Side-chain changes in an antibody Fv against a UPF0033 domain

The target is a UPF0033 domain-containing protein from Ktedonobacterales.

Target sequence: MEGSNTTIRPDKILDLGTEGCSRLLENIADALVDLAPGQVLLVIANDPAAPLDIKVWSRTTGNTLLQANLIENQYLIQKKRS

Starting antibody Fv, numbered sequentially along each chain: VH: QVQLQESGPGLVKPSETLSLTCTVSGFSISNYPLHWVRQAPGKGLEWLGVIIKSGITNYNTPFTSRLTISVDTSKNQFSLKLSSVTAADTAVYYCARSFGLYIDHWGQGTLVTVSS VL: EIVLTQSPDFQSVTPKEKVTITCRASQSIGTNLHWYQQKPDQSPKLLIKHASTLESGIPSRFSGSGSGTDFTLTINSLEAEDAATYYCQQFYHADGTFGQGTKLEIK

Co-folded model of the target and the binder:
Amino acid sequence: MEGSNTTIRPDKILDLGTEGCSRLLENIADALVDLAPGQVLLVIANDPAAPLDIKVWSRTTGNTLLQANLIENQYLIQKKRS
Amino acid sequence: QVQLQESGPGLVKPSETLSLTCTVSGFSISNYPLHWVRQAPGKGLEWLGVIIKSGITNYNTPFTSRLTISVDTSKNQFSLKLSSVTAADTAVYYCARSFGLYIDHWGQGTLVTVSS
Amino acid sequence: EIVLTQSPDFQSVTPKEKVTITCRASQSIGTNLHWYQQKPDQSPKLLIKHASTLESGIPSRFSGSGSGTDFTLTINSLEAEDAATYYCQQFYHADGTFGQGTKLEIK
Repeated sequence: MEGSNTTIRPDKILDLGTEGCSRLLENIADALVDLAPGQVLLVIANDPAAPLDIKVWSRTTGNTLLQANLIENQYLIQKKRS
Repeated sequence: QVQLQESGPGLVKPSETLSLTCTVSGFSISNYPLHWVRQAPGKGLEWLGVIIKSGITNYNTPFTSRLTISVDTSKNQFSLKLSSVTAADTAVYYCARSFGLYIDHWGQGTLVTVSS
Repeated sequence: EIVLTQSPDFQSVTPKEKVTITCRASQSIGTNLHWYQQKPDQSPKLLIKHASTLESGIPSRFSGSGSGTDFTLTINSLEAEDAATYYCQQFYHADGTFGQGTKLEIK
């Protein structure tokens, strides 16, 4: 996982902590509903499944995973433009 | 305590569907990405695909038209179906769980031979 | 697709020697490279995660290094039980891949 010092300002923050692991992707999808295309969601998730779940979900749904920080358990997701 | 165990027929005829089940214990399949990996005799490991939460799948490109991975959460099992098999599909098939971006537990593997 | 190329394909080694196996990724994957050991007729076993972090229960003679595209697995003071095939692996892309494997045999 590539780390980055680039500061990207999210349009919305979804902090899932360690609870609700089974609903990780549902919570992300729900959080994106209110965003305009191209806006950025920051997800904070300590779930050990999150790194791969989010990568596979991002590829399949067309929402872009801009950054994944596995040390801080943070994921920047850009809502697809189409 | 985490265990994965493959089961299914060891012999499948060409053109038929290879079907395997992975029974797990020590964790809920709804909480981890679940993988199938195979290894042809004398060859290296080949990743087949993954099923993640919500049932989304991602398959290795050569298998996208033939591979189905599914889950049965009530039985804590997930499965592999590979259609239209040939002798090239003869391999040991492993189910596996990932943690982060690595596989942390593997099943024992089951040999499936595709032969007339 | 990220291609992982291991070197060497095969190596015959003497106990107590230091052994180095390399894995080169076709594009940068940061430290998202993991190493597995597969002994004959057994399932693979995780050795090293995130390029350099030793998995619990793995002997300290194993170590890993590297980032970007070039990664190394080192076995210091090889033991006979280390005869196995070693694979590198990544899920930096959602399409996971394995290296082709490096087989070590003990003289």

Every structure and every effect on binding described here is computed, and none comes from measurement.

The first variant carries heavy-chain P33F, in CDR-H1. If this change is engineered into the Fv, the target is predicted to find it a far looser partner. Pro33 rests against the target's Ala49 and Leu52, whereas Phe33 cannot be placed with confidence. A large ring may not fit where the compact proline sits, but there are no reliable new contacts to confirm that. The starting design remains the current lead.

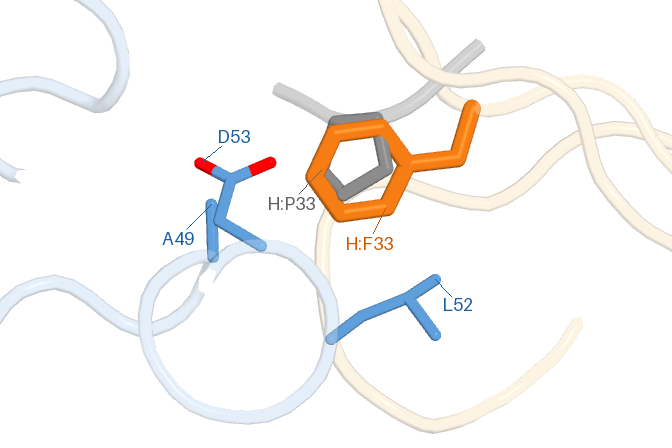
Heavy-chain P33F, with the old side chain in gray, the new one in orange, and the target's Ala49, Leu52 and Asp53 in blue. Each close-up shows one of several predicted models, with close polar atoms joined by dashes; the text goes by what most predictions agree on, which may be fewer bonds.

Computed against the current lead, heavy-chain I52M in CDR-H2 comes out strongly negative for binding. Ile52 lies on a helical surface formed by the target's Leu25, Asp53, Val56 and Trp57. Methionine yields no dependable structure, so its contacts are unknown. Since both side chains are hydrophobic, the likely difficulty is shape: methionine is longer, more flexible and unbranched. Ile52 stays.

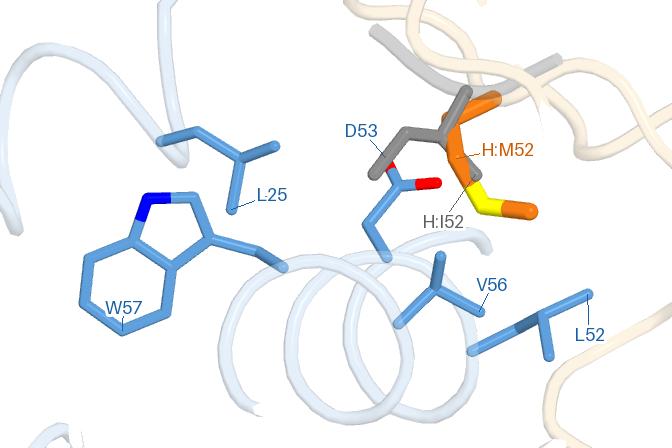
Heavy-chain I52M beside the target's Leu25, Leu52, Asp53, Val56 and Trp57.

What heavy-chain Y32L does to predicted binding is strengthen it. In CDR-H1, Tyr32 contacts the target's Pro48, while Leu32 reaches Ala49 as well. These small nonpolar residues lie where a target loop meets a helix, and a branched aliphatic side chain plausibly follows their contour better than a flat ring. Y32L is carried forward in the current lead.

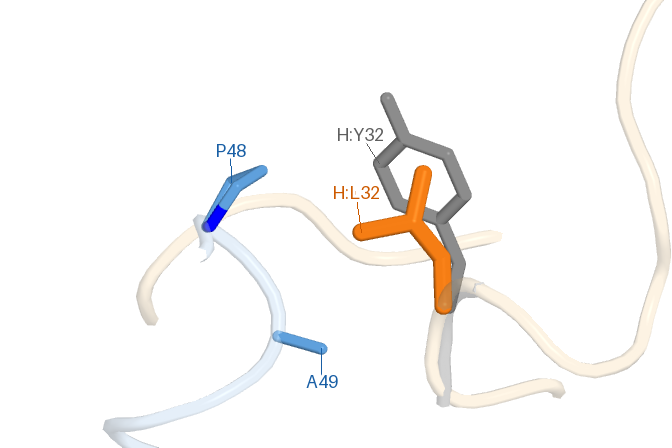
Heavy-chain Y32L with the target's Pro48 and Ala49.

Modelled binding by the light-chain D95W variant trails that of the current lead. Asp95, in CDR-L3, forms a salt bridge with Arg59 on a target helix. Trp95 lies against the same arginine but offers no opposite charge, which suggests that aromatic contact is a poor substitute for the ion pair. The aspartate is kept.

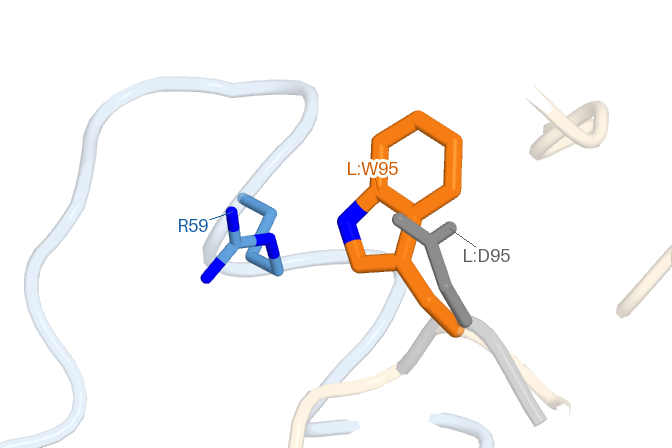
Light-chain D95W with the target's Arg59.

With heavy-chain G100E, in CDR-H3, binding to the target rises, according to the model. Gly100 makes a backbone-to-backbone hydrogen bond with the target's Pro48. Glu100 preserves that bond and also settles against the proline. No salt bridge appears, so the benefit may come from the added surface of the side chain more than from its charge. G100E joins Y32L in the current lead.

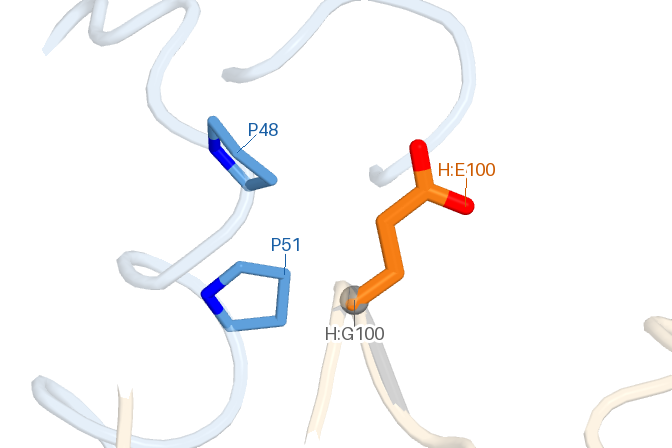
Heavy-chain G100E with the target's Pro48 and Pro51.

Taken alone, heavy-chain I52N is expected to make the Fv bind far less tightly than the current lead. Here Ile52 touches the target's Asp53, Val56 and Trp57, and Asn52 retains only Asp53. Heavy-chain Lys53 also loses the target's Leu24, and light-chain Ala94 loses the target's Lys55. A polar amide seems ill suited to covering the nonpolar part of this helix, and the change is dropped.

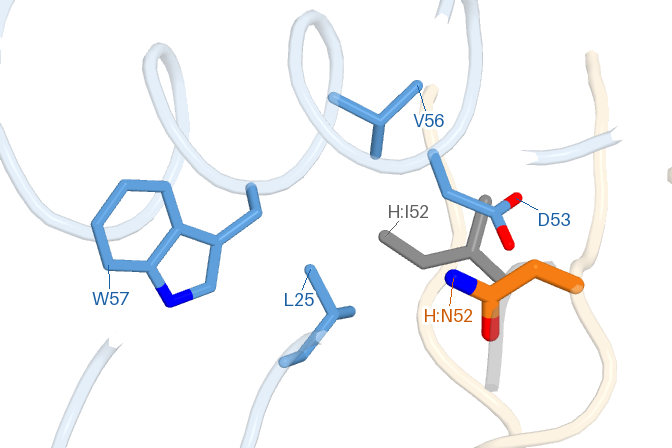
Heavy-chain I52N beside the target's Leu25, Asp53, Val56 and Trp57.

If heavy-chain K53S is built into CDR-H2, the target should find the Fv a looser partner, by prediction. Lys53 forms salt bridges with the target's Asp47 and Asp53 and lies along Leu24 and Asp53. Ser53 manages only a hydrogen bond to Asp53. This acidic patch apparently favors a long, positively charged side chain, and the current lead keeps its lysine.

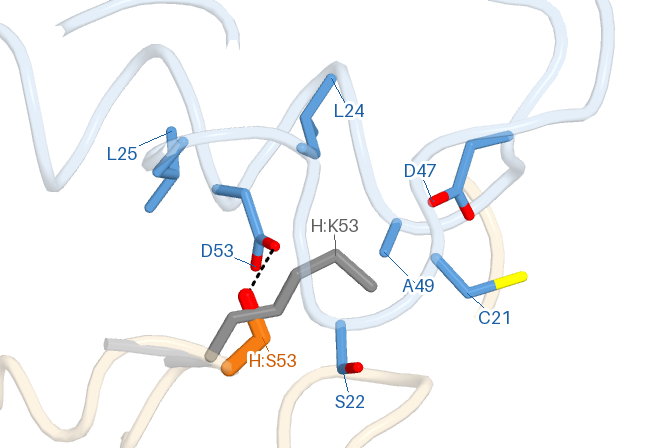
Heavy-chain K53S among target residues including Cys21, Leu24, Asp47 and Asp53.

Heavy-chain L32N, computed against the current lead, is negative for binding. Where Leu32 covers the target's Pro48 and Ala49, Asn32 only grazes Ala49. A new contact between heavy-chain Lys53 and the target's Leu25 evidently does not compensate. Asparagine resembles leucine in outline, so the comparison points to nonpolar character as important here. Leu32 is retained.

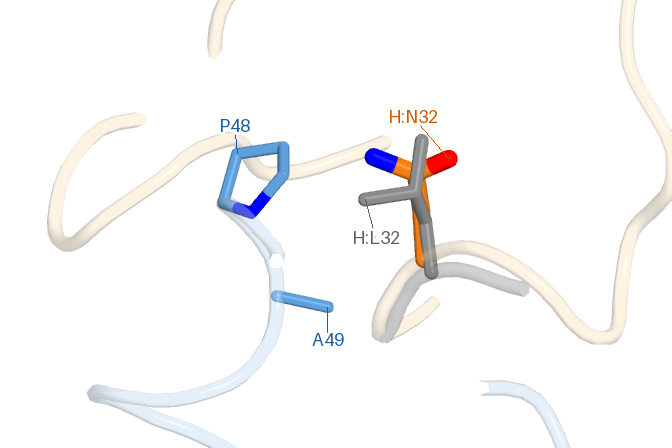
Heavy-chain L32N with the target's Pro48 and Ala49.

The predicted effect of heavy-chain I52T is to leave binding about as it is. Thr52 holds on to the target's Asp53 and Val56 but gives up Trp57, and its neighbors adjust. Heavy-chain Lys53 loses its packing against the target's Leu24 and Asp53 and its salt bridge to Asp53, gaining contact with Ala49 and a backbone hydrogen bond to Asp53. Heavy-chain Ser54 now meets the target's Leu25.

Threonine, like isoleucine, branches at the beta carbon, while methionine and asparagine do not. That shared shape may be why it is tolerated, although the nearby adjustments could also contribute. With no clear gain, Ile52 stays.

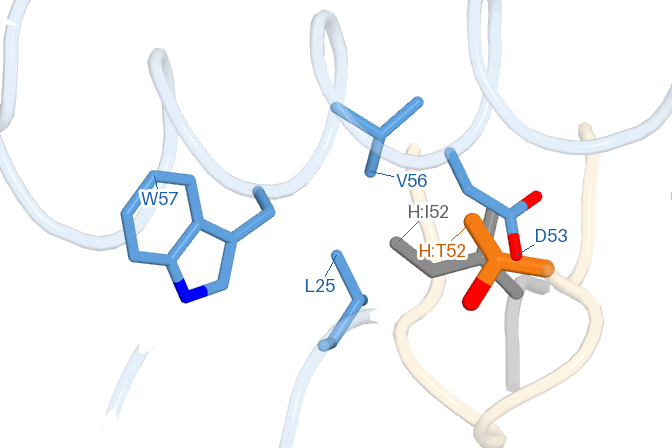
Heavy-chain I52T beside the target's Leu25, Asp53, Val56 and Trp57.

Predicted binding by the light-chain Y92D variant resembles that of the current lead. Tyr92, in CDR-L3, touches the target's Glu2 and uses its backbone to hydrogen-bond with Lys55. Asp92 keeps that bond and exchanges the Glu2 contact for a salt bridge to Lys55. The trade appears even, perhaps because a charged group must shed water to form an ion pair. Tyr92 remains.

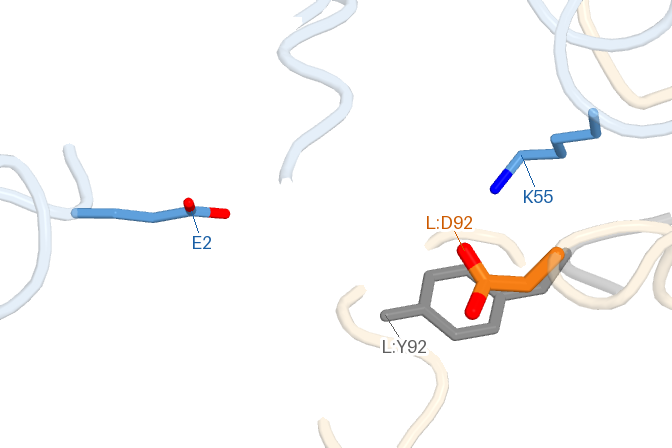
Light-chain Y92D with the target's Glu2 and Lys55.

On trying heavy-chain L101Y, in CDR-H3, modelled binding rises. Leu101 contacts the target's Pro51, Leu52, Lys55 and Leu70, and Tyr101 keeps all but Leu52. Heavy-chain Glu100 gains the target's Leu70 and stops packing against Pro48, while heavy-chain Asn58 and light-chain Ala94 lose the target's Val56 and Lys55, respectively.

These contacts do not readily explain the gain. Possibly the broad ring suits the surface offered by proline, leucine and the hydrocarbon stem of lysine. The current lead now carries heavy-chain Y32L/G100E/L101Y.

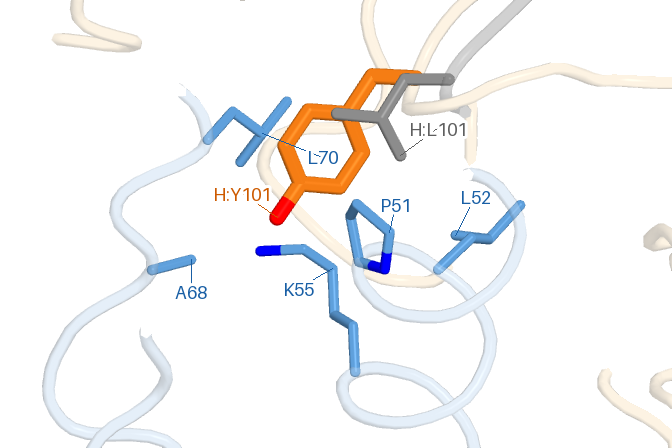
Heavy-chain L101Y with the target's Pro51, Leu52, Lys55, Ala68 and Leu70.

As a single change, heavy-chain E100S is expected to give looser binding than the current lead. Ser100 maintains the backbone hydrogen bond with the target's Pro48 but lacks the contacts Glu100 makes with Pro51 and Leu70. Elsewhere, heavy-chain Tyr101 and light-chain Asn32 gain hydrogen bonds to the target's Glu2, without making up the difference. Glycine and serine both fall short of glutamate, which suggests that reach matters here. Glu100 is kept.

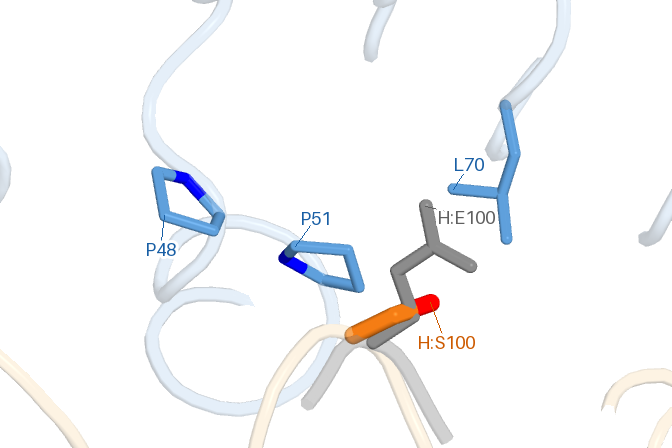
Heavy-chain E100S with the target's Pro48, Pro51 and Leu70.

If light-chain D95Y is introduced, the Fv is predicted to become a much looser partner for the target. Tyr95 leans on the target's Arg59 and hydrogen-bonds to it, but the salt bridge is gone. Light-chain Phe91 and Ala94 also lose the target's Leu52 and Val56, respectively, although heavy-chain Tyr101 picks up Leu52. As with tryptophan, the missing charge is a likely cost, here perhaps compounded by disturbance along CDR-L3. Asp95 stays.

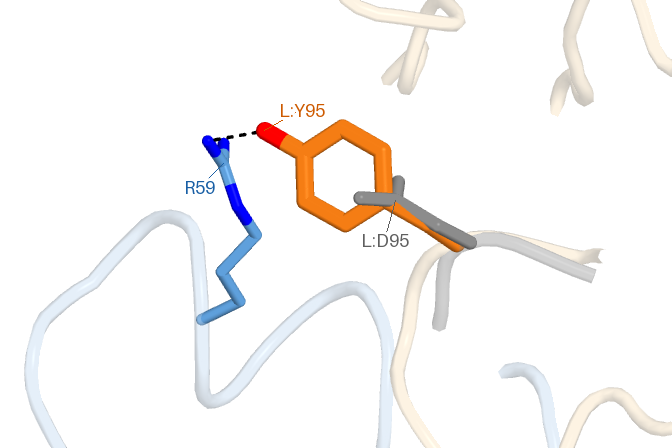
Light-chain D95Y with the target's Arg59.

Set against the current lead, light-chain H50F gives a flat result for computed binding. His50, in CDR-L2, only brushes the target's Leu70. Phe50 makes fuller contact with that loop residue, and heavy-chain Tyr101 gains the target's Leu52. Phenylalanine against leucine is a reasonable hydrophobic pairing, and the contacts do not reveal why it brings no clear benefit. The change is not adopted.

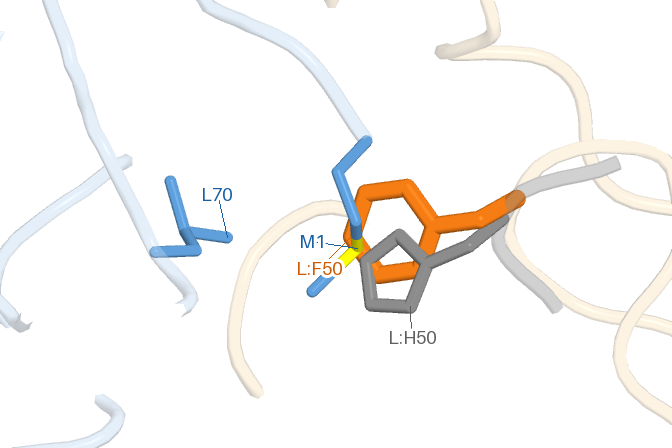
Light-chain H50F with the target's Met1 and Leu70.

What light-chain F91V does to predicted binding is weaken it greatly. In CDR-L3, both Phe91 and Val91 touch the target's Leu52, so that contact alone cannot account for the result. The visible losses are at the target's Lys55, which no longer meets heavy-chain Tyr101 or hydrogen-bonds to the backbone of light-chain Tyr92. One inference is that the bulky ring supports its neighbors in both chains. Phe91 is retained.

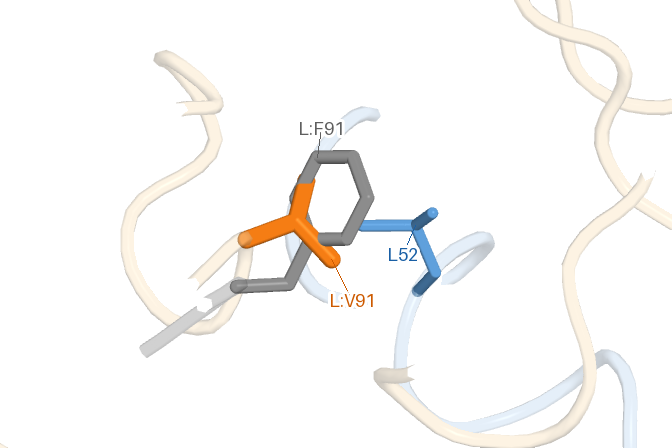
Light-chain F91V with the target's Leu52.

Computed binding by the heavy-chain L32R variant falls behind that of the current lead. Arg32 only skims the target's Pro48 and Ala49, where Leu32 sits snugly, and an added contact between heavy-chain Tyr101 and the target's Leu52 does not rescue it. A long, charged side chain seems a poor match for this small nonpolar patch. Leucine stays, having fared better than tyrosine, asparagine and arginine.

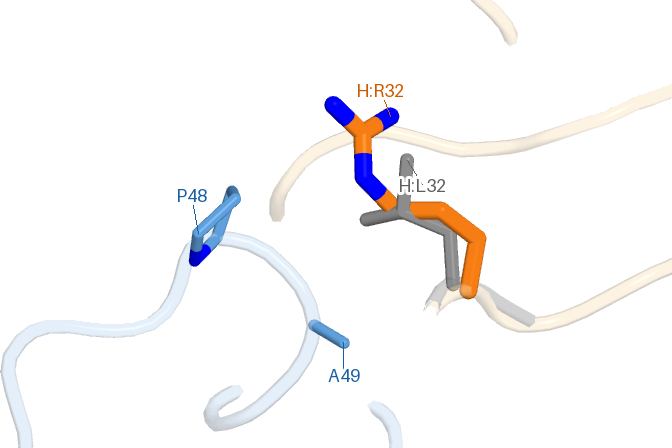
Heavy-chain L32R with the target's Pro48 and Ala49.

With heavy-chain S54T, in CDR-H2, binding holds steady in the model. Serine and threonine alike make only glancing contact with the target's Leu25, while elsewhere light-chain Tyr92 gains contact with the target's Glu2. The position appears to lie at the rim of the interface, where an extra methyl group has little to do. Ser54 remains.

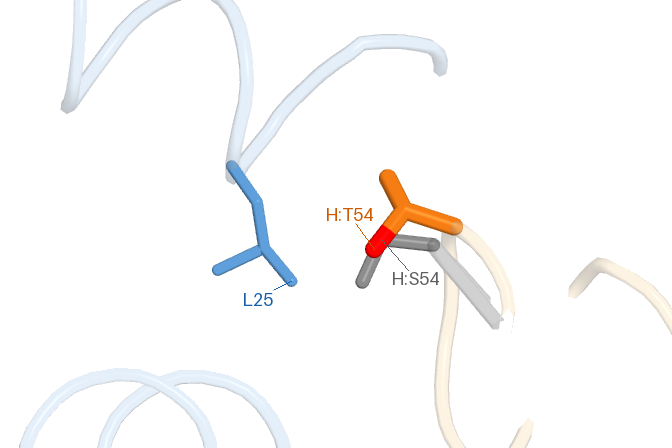
Heavy-chain S54T with the target's Leu25.

Taken alone, heavy-chain N58D is expected to leave the Fv binding about as tightly as the current lead. Asn58, in CDR-H2, hydrogen-bonds to the target's Arg59, whereas Asp58 forms a salt bridge with it and touches Val56. The target's Val56 also gains heavy-chain Ile56 but loses light-chain Ala94. Heavy-chain Tyr101 trades the target's Lys55 for Leu52, and the backbone hydrogen bond to Lys55 passes from light-chain Tyr92 to Phe91.

These gains and losses may cancel, and another acid may add little when Arg59 already pairs with light-chain Asp95. Asn58 is kept.

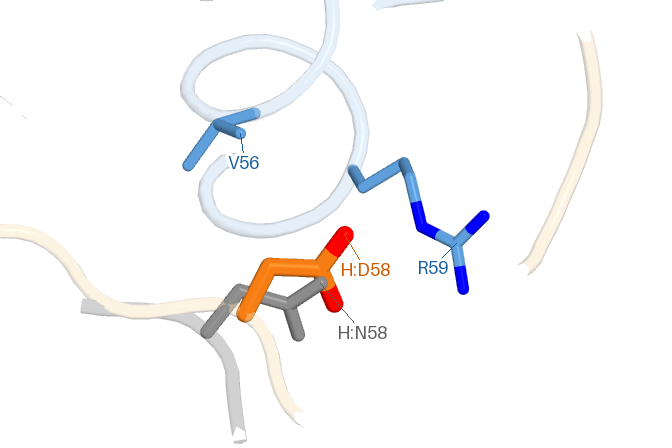
Heavy-chain N58D with the target's Val56 and Arg59.

The best design overall is heavy-chain Y32L/G100E/L101Y, with the light chain unchanged. It is predicted to bind far better than the starting design, and its interface is modelled with confidence.

Final sequence: VH: QVQLQESGPGLVKPSETLSLTCTVSGFSISNLPLHWVRQAPGKGLEWLGVIIKSGITNYNTPFTSRLTISVDTSKNQFSLKLSSVTAADTAVYYCARSFEYYIDHWGQGTLVTVSS VL: EIVLTQSPDFQSVTPKEKVTITCRASQSIGTNLHWYQQKPDQSPKLLIKHASTLESGIPSRFSGSGSGTDFTLTINSLEAEDAATYYCQQFYHADGTFGQGTKLEIK

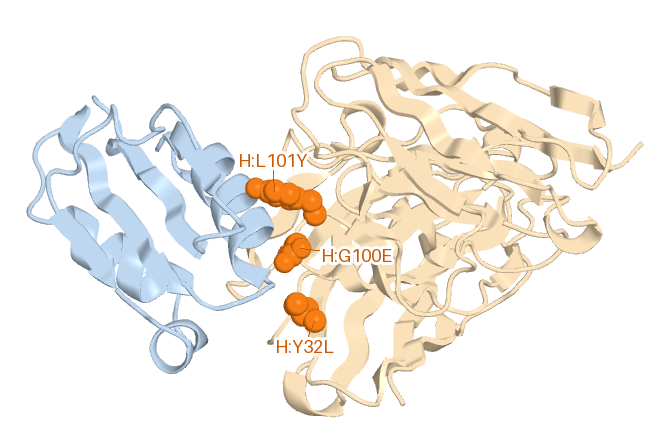
The whole final complex, with the target in pale blue, the binder in pale orange and the side chains of heavy-chain Y32L/G100E/L101Y as orange spheres.

Against this target, the predictions favor close coverage of the nonpolar surface made by Pro48, Ala49, Pro51 and Leu70. Heavy-chain position 32 does best with leucine, ahead of the aromatic, polar and charged alternatives tried. Heavy-chain position 100 benefits from a side chain with the reach of glutamate, alongside its backbone hydrogen bond to the target's Pro48, and position 101 prefers tyrosine to leucine.

Along the target's helical stretch from Leu52 to Trp57, the predictions favor particular shapes: compact proline at heavy-chain 33, beta-branched isoleucine or threonine at heavy-chain 52, and a bulky phenylalanine at light-chain 91. They also favor complementary charges, with heavy-chain Lys53 facing the target's Asp47 and Asp53, and light-chain Asp95 facing its Arg59.

The changes to avoid, by prediction, are phenylalanine at heavy-chain 33, methionine or asparagine at heavy-chain 52, shrinking light-chain Phe91 to valine, and giving up the salt bridges of heavy-chain Lys53 or light-chain Asp95. Heavy-chain 54 and 58 and light-chain 50 and 92 tolerate the changes tried, but even an added salt bridge or hydrophobic contact among these positions brings no clear gain in predicted binding.